The target is an ABC transporter ATP-binding protein from Methylophilaceae, possibly a single domain of it. Its binding site combines helix, strand and loop residues into a largely nonpolar surface with several charged side chains.

Target sequence: MPSVFLHDPPRPDAETFSLLAGRPVNAHTILARPGLMFDLSLLDNLFIATHLGHAPPNPVAIQQLDQLFMRCGAPIDWPSLAHSFPEQVSATERAKIWISRALLCNPRVLQLQRSDWPIGSLQAAQFQQAYAQQFPWRQLAWLEAHAEEEVIP

Starting minibinder, 67 residues: PSREERVKQAADVFKGMFPDVDIEVEPLDGGKRFLVRIRPKNPDVSEEYVKRLLRSFKKAAKFILSR

All structures and outcomes here come from computation, not from measurement.

At the start, the binder's first helix sets Val13 and Met17 against target Arg101 and Phe14 against target Ala49, while Arg6 pairs with target Asp39. On its second helix, Ser56 hydrogen-bonds to the backbone of target Ala49, and Ala60, Phe63 and Ile64 cover a patch including target Met37, Ile48 and Leu52. Each trial makes one or more swaps in the template, the best design so far, and is compared with it.

## Trial 1: Leu35

What does L35P, in a binder loop, do?

Prediction: A large predicted gain. Neither leucine nor proline holds a contact with the target, but the binder shifts and its Phe18 leaves target Val25. Proline may restrict the loop to a favorable shape, though the contacts do not explain the gain. L35P enters the template.

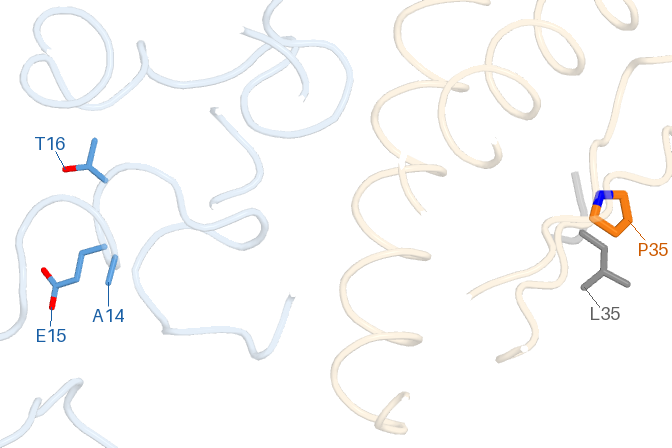
L35P near target Ala14, Glu15 and Thr16, with the old side chain gray, the new one orange and target residues blue. Here and below, any dashes link polar atoms that lie close in one sampled model; the text counts only contacts that most of the models share.

## Trial 2: Arg52

How does R52D, a charge reversal on the second helix, fare?

Prediction: It is expected to help. Arginine rests on target Leu20, whereas aspartate has no lasting partner. Binder Ile64 gains target Ile48, and binder Phe63 loses target Leu52. A negative charge may be more comfortable near target Arg23. R52D is kept.

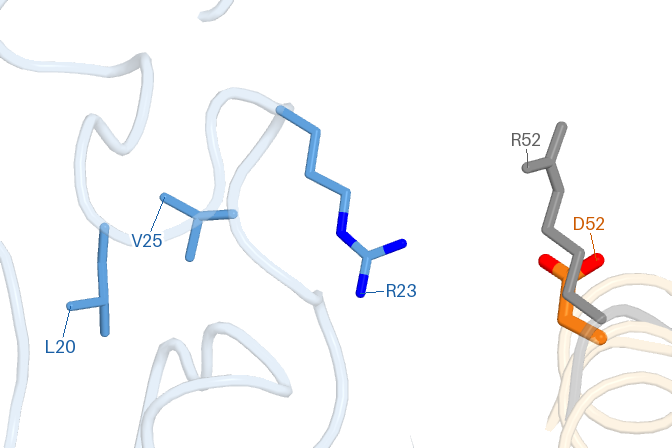
R52D with target Leu20, Arg23 and Val25.

## Trial 3: Met17

What if M17E puts an acid on the first helix?

Prediction: The variant is predicted to bind far worse. Methionine lies against target Ala49, Arg101 and Ala102, and its backbone hydrogen-bonds to that of target Leu31. Glutamate keeps the packing and forms a salt bridge with Arg101, but the backbone bond goes, as does binder Phe18's contact with target Ile30. The ion pair probably cannot repay burying a charge among nonpolar groups.

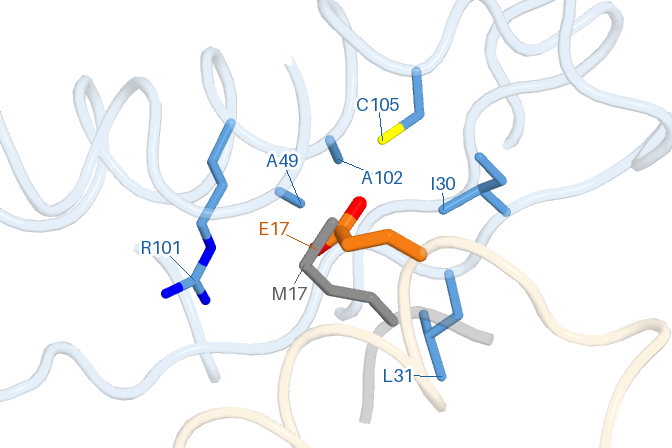
M17E with target Leu31, Ala49, Arg101 and Ala102.

## Trial 4: Met17 again

And if M17G removes that side chain?

Prediction: A large predicted loss. Glycine only grazes target Ala27, Ile30 and Cys105, and the binder moves, giving up methionine's packing and backbone bond. The site seems to need a nonpolar side chain to fill it, and glycine may also loosen the helix.

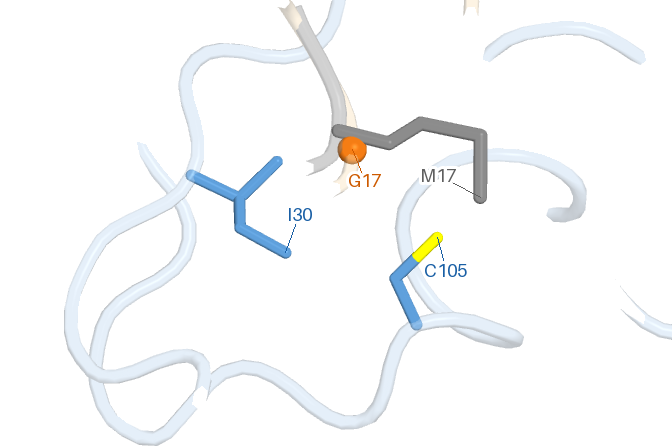
M17G with target Ile30 and Cys105, the old binder overlaid on the new pose.

## Trial 5: Three lysines

What comes of K8R+K15M+K59R, spread over both helices?

Prediction: The set is predicted to be harmless, with no clear benefit. Binder positions 8 and 15 have no stable target contact before or after, which may explain their tolerance. Position 59 trades target His51 and Leu52 for His54. The template stays as it is.

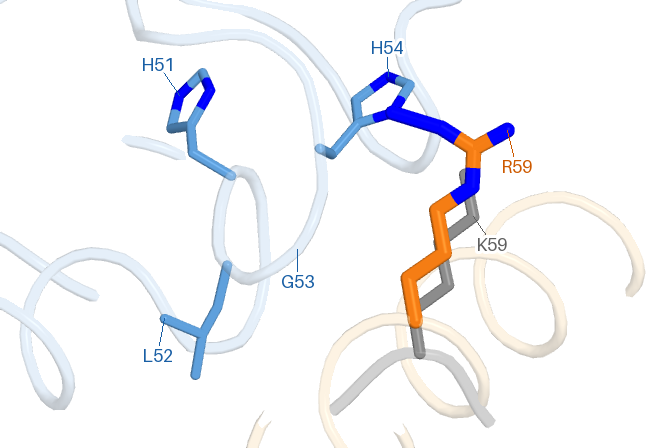
K59R with target His51, Leu52, Gly53 and His54.

## Trial 6: Arg33

Does R33N, in a binder loop, matter?

Prediction: It is expected to hurt badly. Neither residue engages the target, yet the binder repositions, its Tyr49 losing target His28 and its Phe63 gaining target Leu52. The contacts give no clear cause, and the effect may run through the binder's own fold.

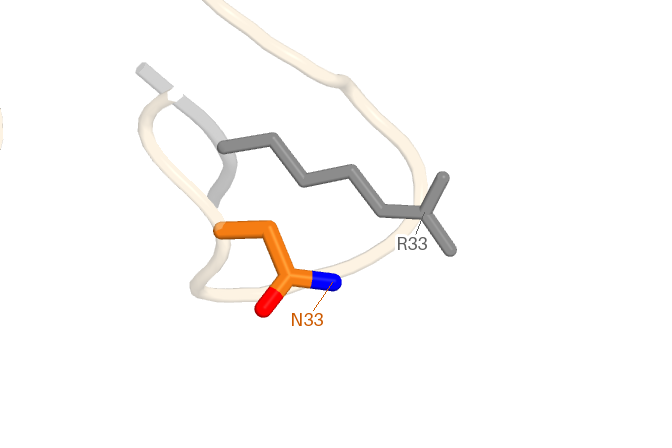
R33N, with no target residue near enough to draw.

## Trial 7: Pro19

What happens with P19G, in the loop after the first helix?

Prediction: This is expected to be a weaker binder. Proline leans on target Leu31, and glycine loses that contact. The pose changes, bringing binder Met17 onto target Ile30. Proline probably supplies both a nonpolar surface and useful stiffness.

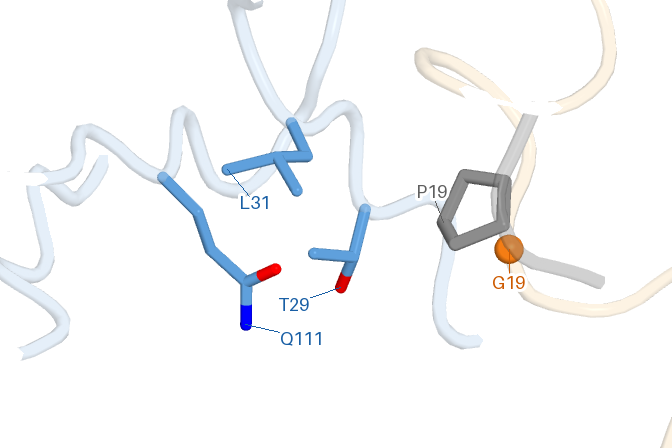
P19G with target Thr29, Leu31 and Gln111.

## Trial 8: Arg6

How does the binder take R6I, early in the first helix?

Prediction: It is predicted to bind much worse. Arginine forms a salt bridge with target Asp39, while the isoleucine variant cannot be placed reliably on the target. The missing charge need not be the cause: isoleucine branches close to the backbone and may fit this helical position poorly.

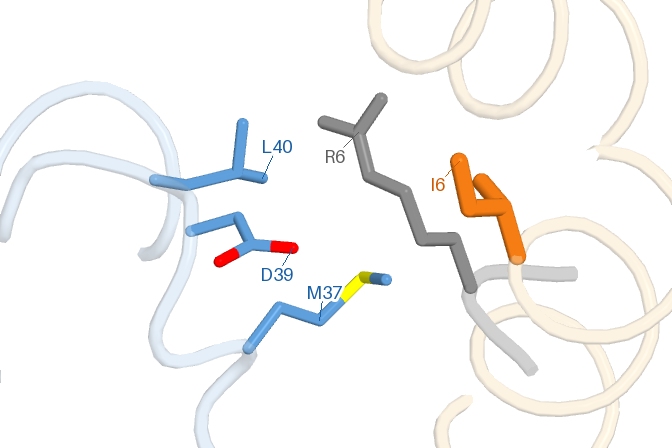
R6I with target Met37, Asp39 and Leu40.

## Trial 9: Binder Asp44

What does D44S do in a binder loop?

Prediction: The swap is predicted to be very harmful. Aspartate only brushes target His28, and serine makes no persistent contact. Elsewhere, binder Met17 gains target Ile30 and binder Phe63 gains target His51. These changes do not account for so large a loss.

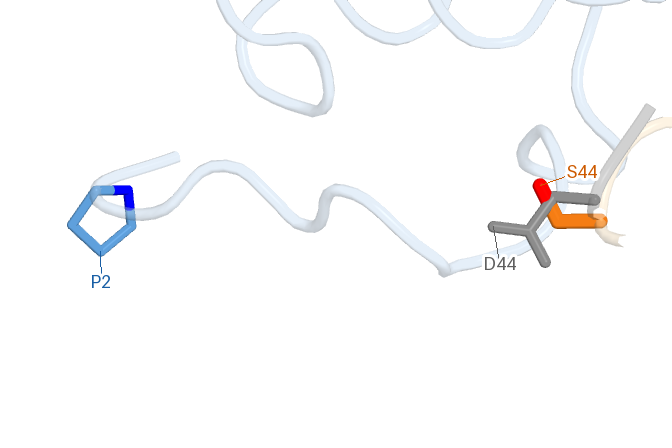
Binder swap D44S with target Pro2.

## Trial 10: Arg6, Gln9 and Ser56

What is the combined effect of R6L+Q9S+S56N?

Prediction: A predicted gain. On the first helix, Leu6 lies against target Asp39 in place of the salt bridge, so that ion pair appears dispensable, and Ser9 keeps glutamine's contact with target Met37. On the second, Asn56 preserves the hydrogen bond to the backbone of target Ala49.

Binder Phe14, Phe18 and Lys59 gain target Ile48, Ala49 and His54 respectively, while binder Ile64 loses target Ile48 and binder Arg67 loses its salt bridge to target Asp44. Better seating of the aromatic rings may explain the gain, but no single swap can be credited. All three join the template.

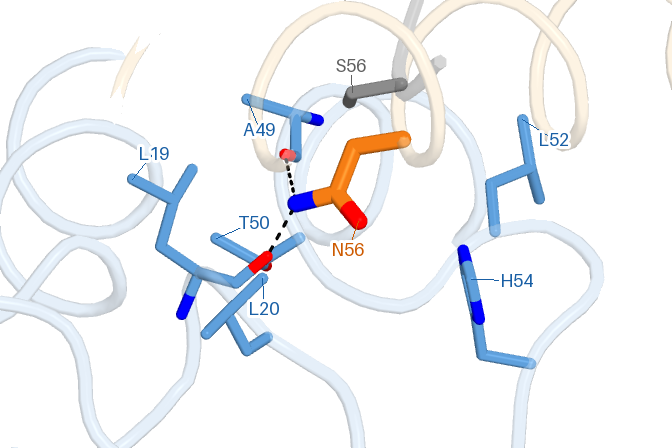
S56N with target Leu20, Ala49, Thr50 and His54.

## Trial 11: Ile64

What follows from I64H, late in the second helix?

Prediction: A much weaker binder is expected. Isoleucine nestles among target Met37, Leu40 and Leu52, and with histidine no dependable pose emerges. A flat, polar ring probably matches this greasy patch poorly.

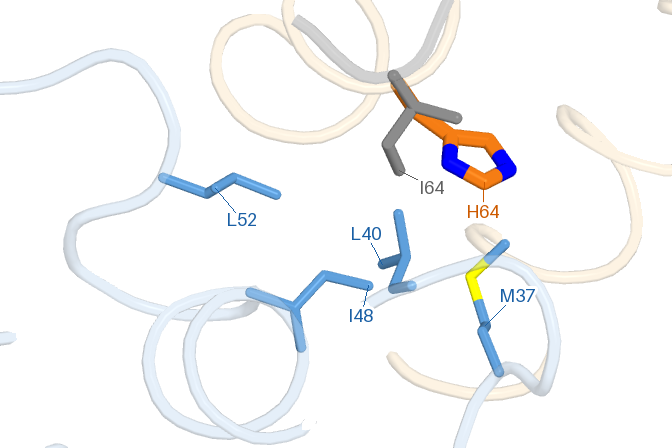
I64H overlaid on the earlier pose, with target Met37, Leu40, Ile48 and Leu52.

## Trial 12: Phe14

How does F14L, on the first helix, compare with the template?

Prediction: It brings a large predicted loss. Phenylalanine spans target Ile48 and Ala49, but leucine reaches only Ile48. The binder settles differently, its Val13 leaving target Arg101 and its Met17 trading target Ala49 for Arg33. Being nonpolar is apparently not enough here without the ring's reach.

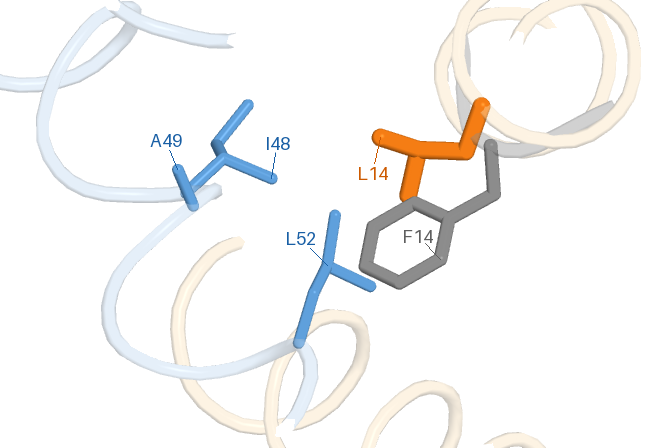
F14L with target Ile48, Ala49 and Leu52.

## Trial 13: Gly16

What if G16S adds a small side chain to the first helix?

Prediction: Predicted binding is about unchanged. Glycine skims target Leu31 and Arg33, and serine sits more firmly on Arg33. Binder Arg67 regains its salt bridge to target Asp44 but loses its bond to the backbone of target Asp39, and binder Val13 leaves target Arg101. These changes may cancel, and the swap is not kept.

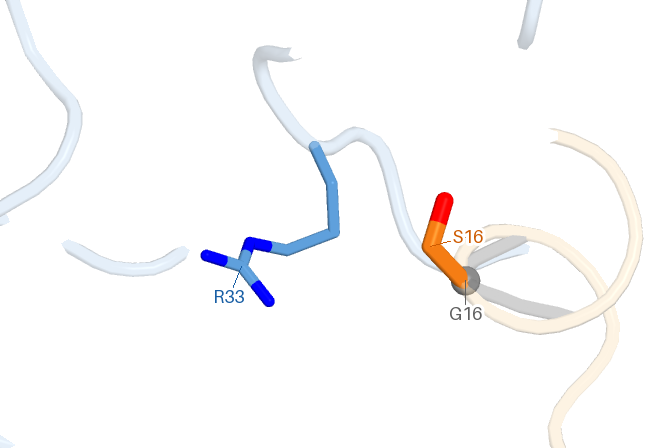
G16S with target Arg33.

## Trial 14: Phe14, Arg55 and Ala60

How does F14M+R55E+A60L, involving both helices, turn out?

Prediction: The combination is expected to hurt greatly. In the template, Phe14 covers target Ile48 and Ala49, Ala60 fits against target Ile48 and Leu52, and Arg55 lies near the like charge of target Arg23. The variant has no trustworthy pose. Glutamate should ease the repulsion, but losing the ring or crowding position 60 may outweigh that.

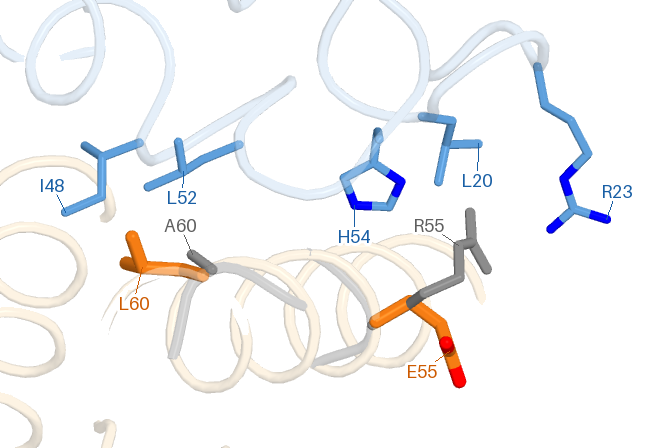
A60L and R55E overlaid on the earlier pose, with target Arg23, Ile48 and Leu52.

## Trial 15: Val13, Ala60 and Phe63

What does V13Q+A60F+F63H do to the interface?

Prediction: This design is predicted to bind far worse. Binder Val13 ordinarily meets target Arg101, Ala60 sits close to target Ile48 and Leu52, and Phe63 covers target Asp44, Leu52 and Gly53. After the swaps, the binder's placement is uncertain. Added polarity at 13 and 63 or bulk at 60 could each be responsible.

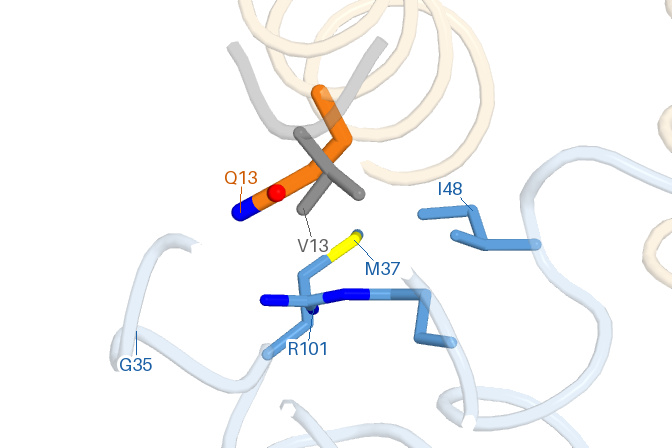
V13Q with target Gly35, Met37, Ile48 and Arg101.

## Trial 16: Pro1, Met17 and Lys59

What about P1R+M17Y+K59E, at the binder's tip and on both helices?

Prediction: A large predicted loss results. The template's Pro1 touches target Asp39, its Lys59 touches target His54, and its Met17 engages target Leu31, Ala49 and Arg101. The variant finds no convincing pose. A rigid tyrosine misfitting at 17 would agree with that position's earlier sensitivity, though the other swaps may contribute.

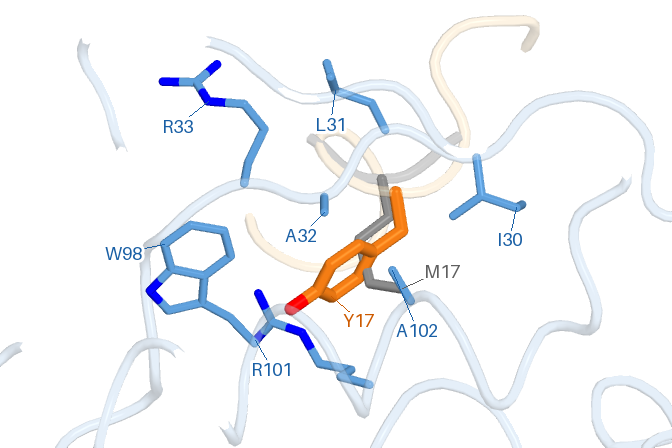
M17Y overlaid on the earlier pose, with target Leu31, Trp98, Arg101 and Ala102.

## Trial 17: Asn56

What is the effect of N56W, midway along the second helix?

Prediction: It is predicted to be highly harmful. Asparagine hydrogen-bonds to the backbone of target Ala49, while tryptophan leaves the complex poorly defined. Serine and asparagine both make this bond, suggesting a space suited to a small polar group and too tight for a double ring.

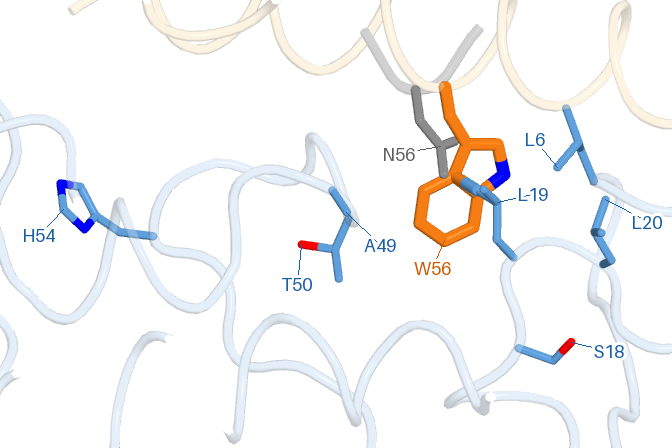
N56W with target Leu19, Leu20, Ala49, Thr50 and His54.

## Trial 18: Leu53

What does L53Q, one helical turn earlier, change?

Prediction: The variant is expected to be a far weaker binder. Neither side chain holds a target contact here, but the binder shifts, its Ser9 leaving target Met37 and its Ala60 and Ile64 leaving target Leu52. Leucine may support the interface indirectly through the binder's own packing.

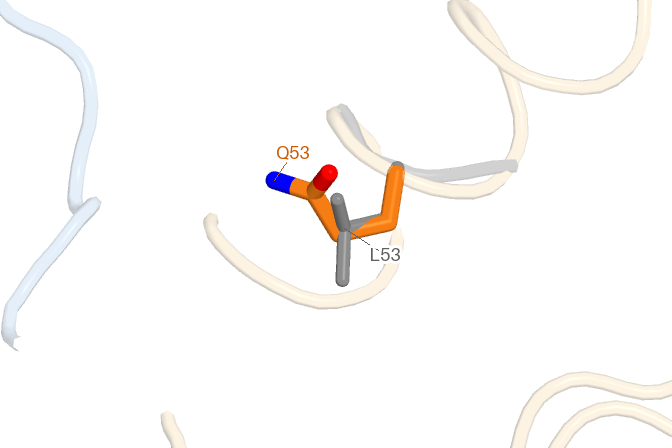
L53Q, the old binder overlaid on the new pose, with no target residue near enough to draw.

## What the target wants

The best design carries L35P+R52D+R6L+Q9S+S56N and is predicted to bind far better than the start, with a confidently modelled interface.

Final sequence: PSREELVKSAADVFKGMFPDVDIEVEPLDGGKRFPVRIRPKNPDVSEEYVKDLLRNFKKAAKFILSR

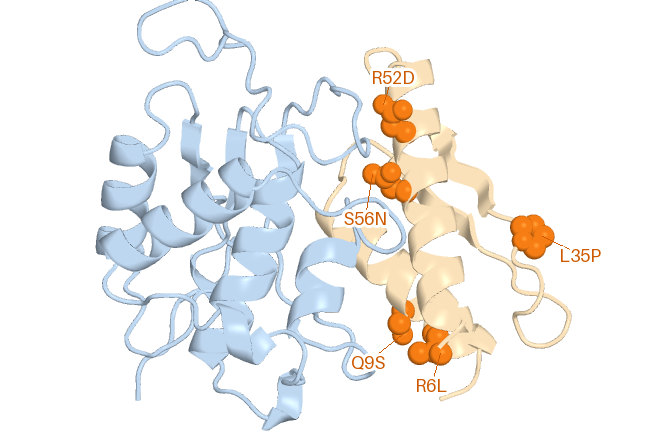
The final complex, with the target pale blue, the binder pale orange and side chains that differ from the start as orange spheres.

The predictions favor a nonpolar center: an aromatic ring at binder position 14 over target Ile48 and Ala49, flexible methionine at 17 against target Ala49 and Arg101, and an aliphatic side chain at 64 among target Met37, Leu40 and Leu52. Binder Val13, Phe18, Ala60 and Phe63 complete this surface, though none is tested alone.

Around it, they favor a small hydrogen-bonding residue at binder position 56 and aspartate at 52, which pairs with target Arg23 in the final model. Position 6 can accommodate arginine or leucine, but isoleucine fares poorly. They disfavor charge, polarity or lost volume in the nonpolar center, and bulk at 56 and possibly 60. They also favor keeping binder Pro19, Arg33, Pro35, Asp44 and Leu53, which make little or no target contact but may hold the binding surface in shape.